Recognition of an Exiguobacterium endonuclease by a minibinder

An arginine on a loop of the Exiguobacterium endonuclease offered a partner two kinds of chemistry: a charged tip for salt bridges and an aliphatic stem for packing. Beside it lay strands and helices bearing many nonpolar side chains. This surface was the target of a 68-residue minibinder. All structures and binding effects described here came from computation, not measurement.

Target sequence: MDWERLSDEQIAILVASILGDGEITKCYAYDRRMNNSYREHFSLKQLSYRKWKQRKLPGLLYLRGNNLVSRSIPLMTKLFPYFYPNNKKHIPFDLLKDIHHPSFLLKFYLDDGSLLLSKRFNHKKKEIQFTPHVALYLQAFSKEQVEQLAVFLAERFGVTVRTSGTPSGTGCYLKRRE

Starting binder: MKKLSKKQQKKVLKAANFIADFVKEDFKFSKKQSKKLYKAIKKFIDNASEKSVNHKAFKDFLIDFIFN

The binder met the target through its first helix, its third helix and the loop preceding the third. Each variant was made from the current lead, initially the starting design, and all mutations were in the binder.

The first variant was V12A/F18H/D21R/F58V. In the first helix, V12 grazed the target, F18 lay against target V134, V159, L174, K175 and R176, and D21 formed a salt bridge with that arginine. In the third, F58 touched target L115. This variant was predicted to be a far weaker binder than the current lead. H18 kept only R176 and R21 had no lasting partner, although V58 still reached L115. Lost nonpolar burial and a reversed charge probably both contributed.

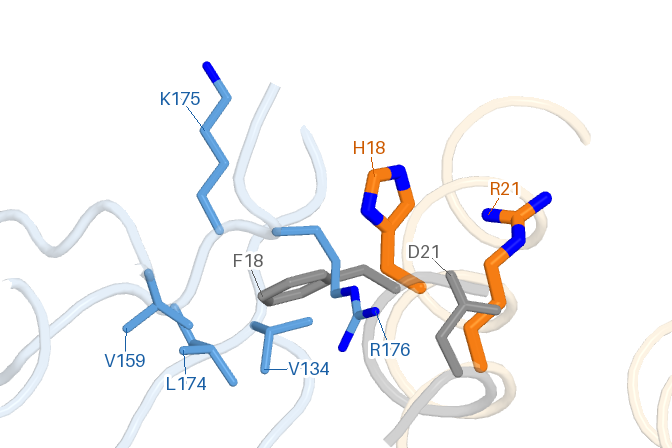
F18H and D21R with target V134, V159, L174, K175 and R176, showing old side chains in gray, new ones in orange and target residues in blue. The close-ups each come from a single predicted structure, whose polar contacts are dashed; the text goes by what most predictions agree on, which may be fewer bonds.

M1E/K59S changed the free first residue and a third-helix lysine that hydrogen-bonded to the backbone of target L110, D111 and G113. The variant was expected to leave the binder better able to bind, and it became the current lead. E1 stayed free and S59 kept the G113 bond, while binder K56 took over D111 and binder I63 reached L110. Neighbors apparently compensated for the shorter side chain, but neither mutation could be credited alone.

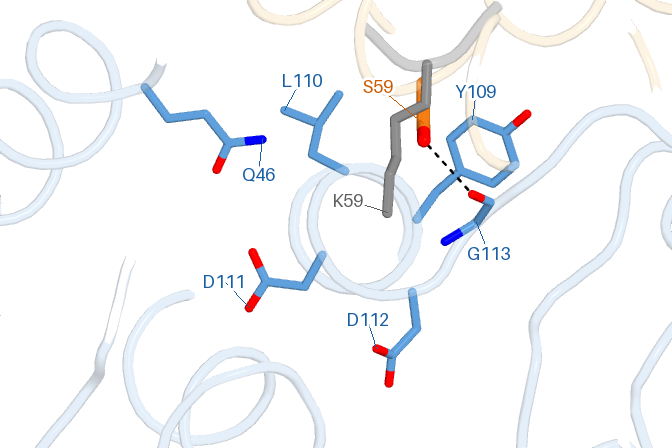
K59S with target L110, D111 and G113.

F58K/S59W replaced adjacent third-helix residues that contacted target L115 and G113, respectively. Modelled engagement of the target waned sharply, and no reliable bound arrangement emerged. A charge against leucine and a bulky indole against backbone were both plausible liabilities.

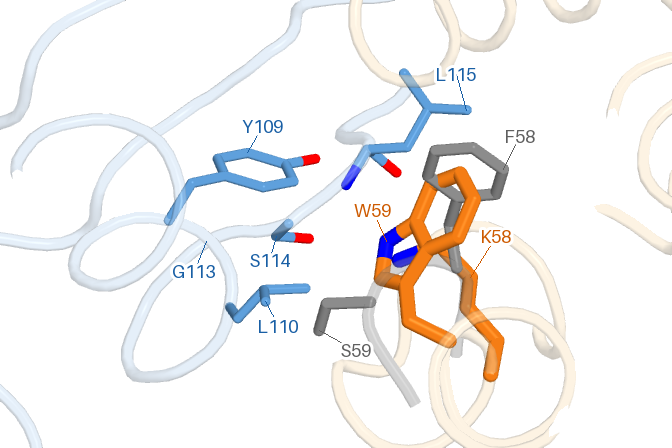
F58K and S59W with target Y109, L110, G113 and L115.

In A15N/E50N/N54L/K56I, the original A15 rested on target P132, loop residues E50 and N54 bonded to target K119 and L117, and K56 bonded to target D111. Computed binding dropped steeply. L54 and I56 made backbone hydrogen bonds with the target strand and N15 added target V134, but N50 lost the salt bridge and binder V53 left target L115 and L117. The new bonds seemingly could not repay the loop's lost contacts.

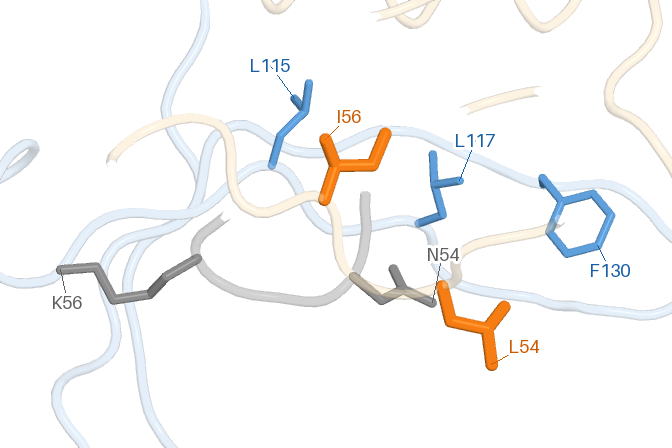
K56I and N54L with target L115, L117 and F130, the old binder superimposed on the new pose.

Q8L/F22L altered the first helix where Q8 touched target F130 and F22 touched target L105 and V159. In predicted binding, the variant was about the same as the current lead, which was retained. L8 added target L117, while L22 kept only L105. A small gain in nonpolar contact may have offset a small loss.

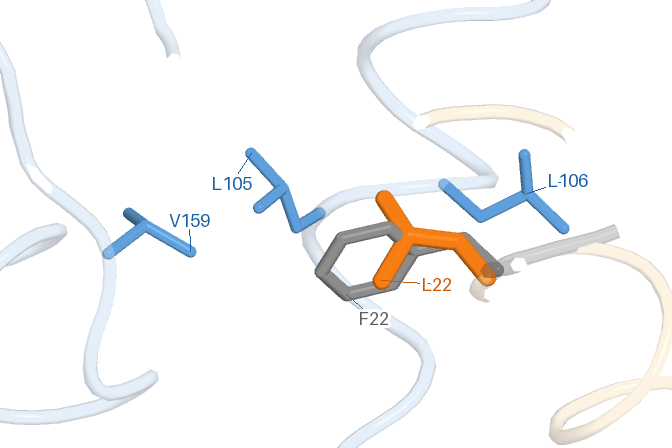
F22L with target L105, L106 and V159.

F18M/N54D/F67R/N68E involved the phenylalanine beside target R176, the loop asparagine bonded to target L117, and the binder's end, where F67 lay on target S48, Y49 and W52 and N68 bonded to S48. The model left this binder much less able to bind. M18 preserved most of its contacts, but D54 lost L117, R67 kept only S48 and E68 came free. The damage may therefore have arisen largely outside position 18.

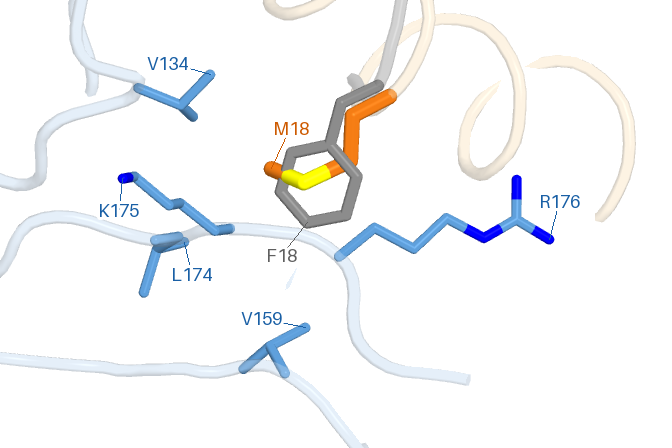
F18M with target V134, V159, L174, K175 and R176.

L4F/K11E/A15L/I63Y changed L4, next to target L117, K11 and A15, both on target P132, and I63, against target Q46, Y49 and L110. Predicted engagement fell greatly, and the binder could not be placed with confidence. The enlarged side chains may have crowded closely fitted surfaces, although the charge reversal could also have mattered.

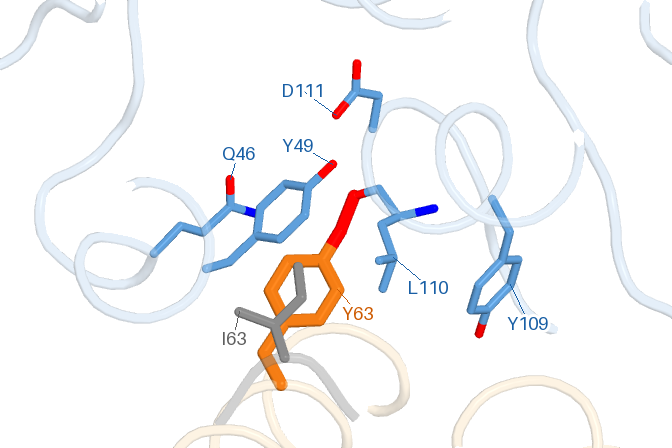
I63Y with target Q46, Y49 and L110.

F18N/D60V removed the ring lying between target V134 and R176, along with a third-helix aspartate hydrogen-bonded to target Q46. Binding dropped heavily, according to the model. N18 touched only R176, and V60 merely brushed Q46. A short polar amide was probably a poor cover for the nonpolar patch, and a new salt bridge from binder E25 to target R176 did not rescue the variant.

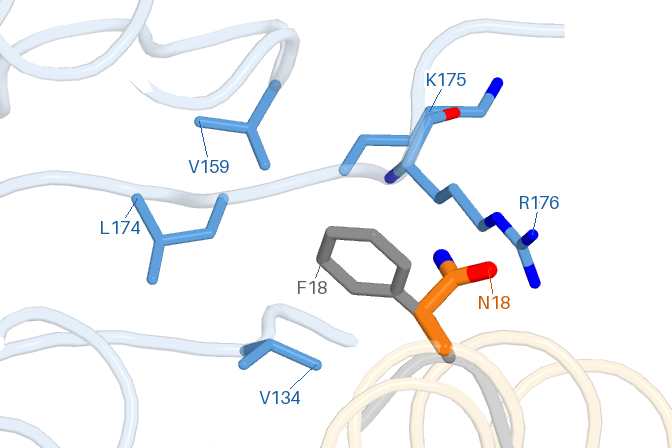
F18N with target V134, V159, L174, K175 and R176.

V53I/L62E changed a loop valine on target L115 and L117 and a third-helix leucine that only skimmed target Y109 and L110. The variant was computed to be a much weaker binder than the current lead, with no dependable structure for the complex. One possible cause was the cost of placing glutamate's charge in nonpolar surroundings.

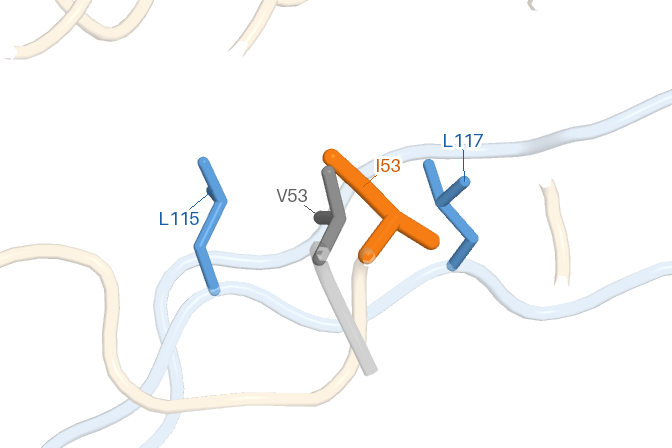
V53I with target L115 and L117, the variant superimposed on the earlier design's pose.

N17E/N68A replaced a first-helix asparagine that grazed target R176 and the terminal one bonded to target S48. The variant was expected to leave the binder less able to bind. E17 formed no salt bridge with the arginine, and A68 had no steady contact. Loss of the terminal hydrogen bond was the simplest explanation.

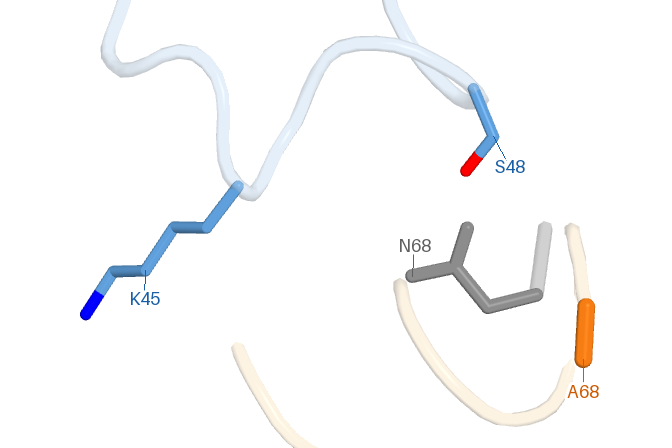
N68A with target K45 and S48.

In I19V/V53I/H55G/S59K, the original I19 touched target Y109 and V134, V53 touched target L115 and L117, H55 skirted target S114 and L115, and S59 bonded to target G113. Predicted engagement intensified, and the variant became the current lead. V19 and I53 kept their partners, G55 made a backbone hydrogen bond with L115, and the restored K59 bonded to the backbone of target L110 and D111. Glycine's flexibility may have let the loop pair with the strand, though no mutation was isolated. The tolerance of I53 here pointed to L62E as the likelier culprit in V53I/L62E.

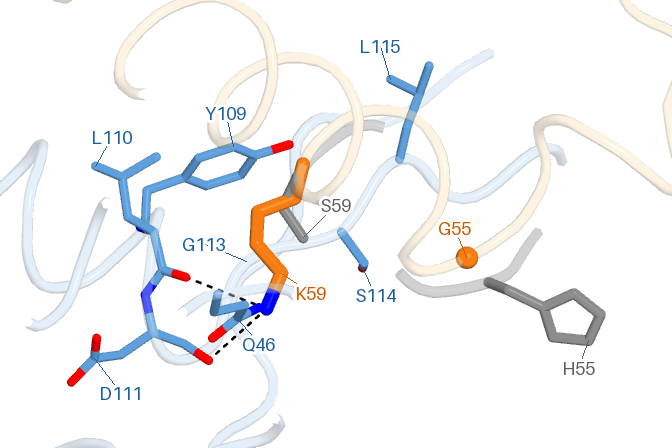
S59K and H55G with target L110, D111, G113 and L115.

A15F/F67L enlarged the alanine facing target P132 and shrank the phenylalanine on target S48, Y49, W52 and L110. Modelled binding dropped sharply, leaving no trustworthy pose. A ring at position 15 may have held the first helix off the target, while leucine may have covered the target's aromatic pair less well.

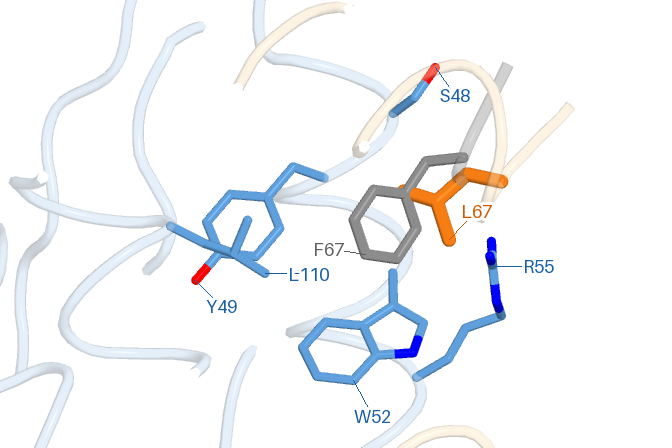
F67L with target S48, Y49, W52 and L110.

K11I/F18E replaced a lysine bonded to the backbone of target F130 and the ring on target V134, V159 and L174. This was predicted to be a far weaker binder than the current lead. I11 retained only target P132, and E18 only target R176. Even beside an arginine, a carboxylate seemed no substitute for nonpolar packing.

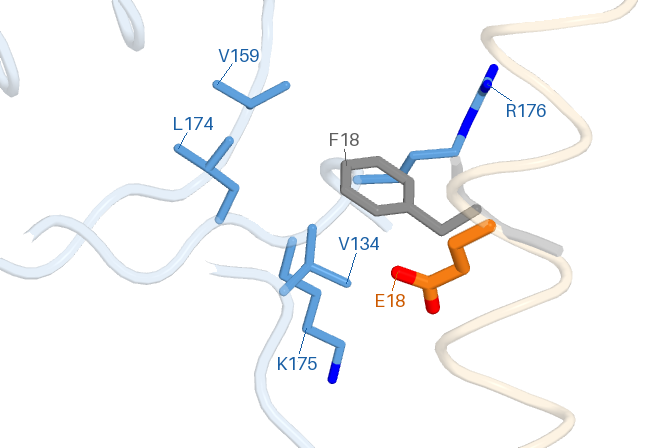
F18E with target V134, V159, L174, K175 and R176.

Q8L/K24I/S52D/K56Q changed Q8, on target F130, K56, now on target Y137, and two residues without stable target contacts. The variant was expected to leave the binder about as able to bind, and it was not adopted. L8 stayed on F130, Q56 left Y137, and binder G55 lost its backbone bond, while binder F22 shifted toward target L106 and L174. The mutated positions appeared tolerant, and the G55 bond dispensable in this setting.

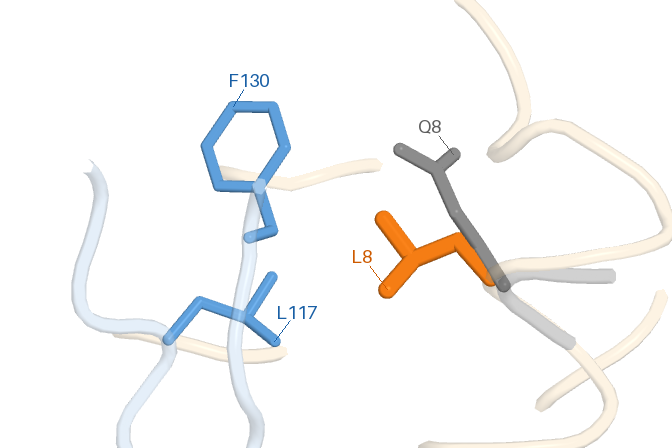
Q8L with target L117 and F130.

F18Y/E50Q/G55E/F67M altered the rings beside target V134 and W52, the glutamate paired with target K119 and the glycine bonded to target L115. Computed engagement waned greatly. Y18 hydrogen-bonded to the backbone of target K175 but left V134, V159 and L174, suggesting that even an added hydroxyl suited that patch poorly. The loop also lost its salt bridge and the L115 bond, and M67 lost target L110, so the blame could not be apportioned.

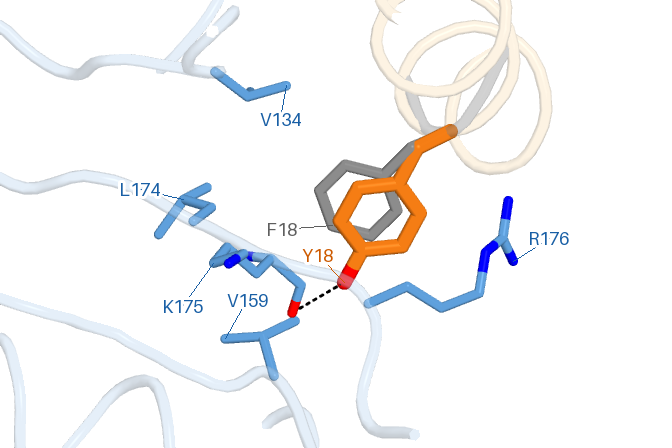
F18Y with target V134, V159, L174, K175 and R176.

In L4V/V19F/D21S/F58L, the original L4 brushed target F130, V19 met target Y109 and V134, D21 paired with target R176, and F58 lay on target L115. Binding fell steeply in the model, which gave no credible placement. Crowding at position 19 and removal of the salt bridge were reasonable suspects.

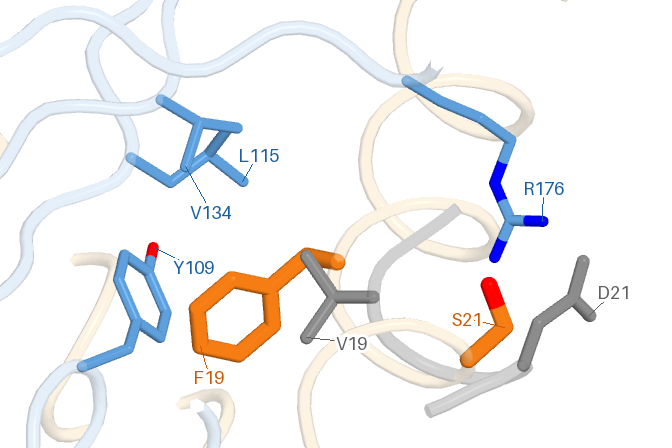
V19F and D21S with target Y109, V134 and R176.

K7M/V23K/F58L/N68D changed the uninvolved K7, V23 on target L106, F58 on target L115, and N68, by now only grazing target S48. The variant was predicted to be a much weaker binder than the current lead. K23 nearly lost L106, as might be expected of a charge facing leucine. L58 still touched L115, although that contact need not have replaced all that the ring provided.

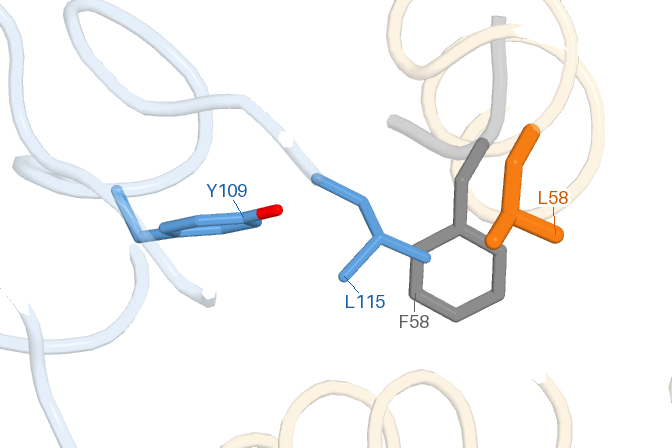
F58L with target Y109 and L115.

The best design overall was thus the lead produced by I19V/V53I/H55G/S59K. It differed from the start by M1E/I19V/V53I/H55G, position 59 having returned to lysine. It was predicted to bind better than the starting design, through a confidently modelled interface.

Final binder: EKKLSKKQQKKVLKAANFVADFVKEDFKFSKKQSKKLYKAIKKFIDNASEKSINGKAFKDFLIDFIFN

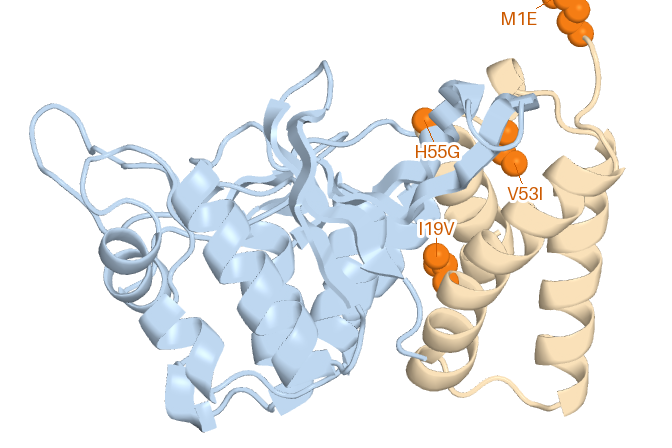
The final complex, with the target in pale blue, the binder in pale orange and side chains differing from the start as orange spheres.

Because mutations always came in groups, the preferences at single positions remained inferences. Along the binder's first helix, the predictions favored phenylalanine at 18 against target V134, V159 and L174, with an acid at 21 for target R176. They also favored a small residue at 15 against target P132, and modest aliphatic side chains at 19 and 23 against target Y109 and L106. In the loop they favored glutamate at 50 for target K119, a branched nonpolar residue at 53, and asparagine and glycine at 54 and 55 along the strand bearing target L115 and L117. In the third helix they favored phenylalanines at 58 and 67, on target L115 and on target Y49 and W52, and a hydrogen-bond donor at 59, either lysine or serine, for the target backbone. They disfavored extra bulk at binder positions 15, 19 and 63, charges at 23, 58, 62 and 67, and every replacement tried for the phenylalanine at 18.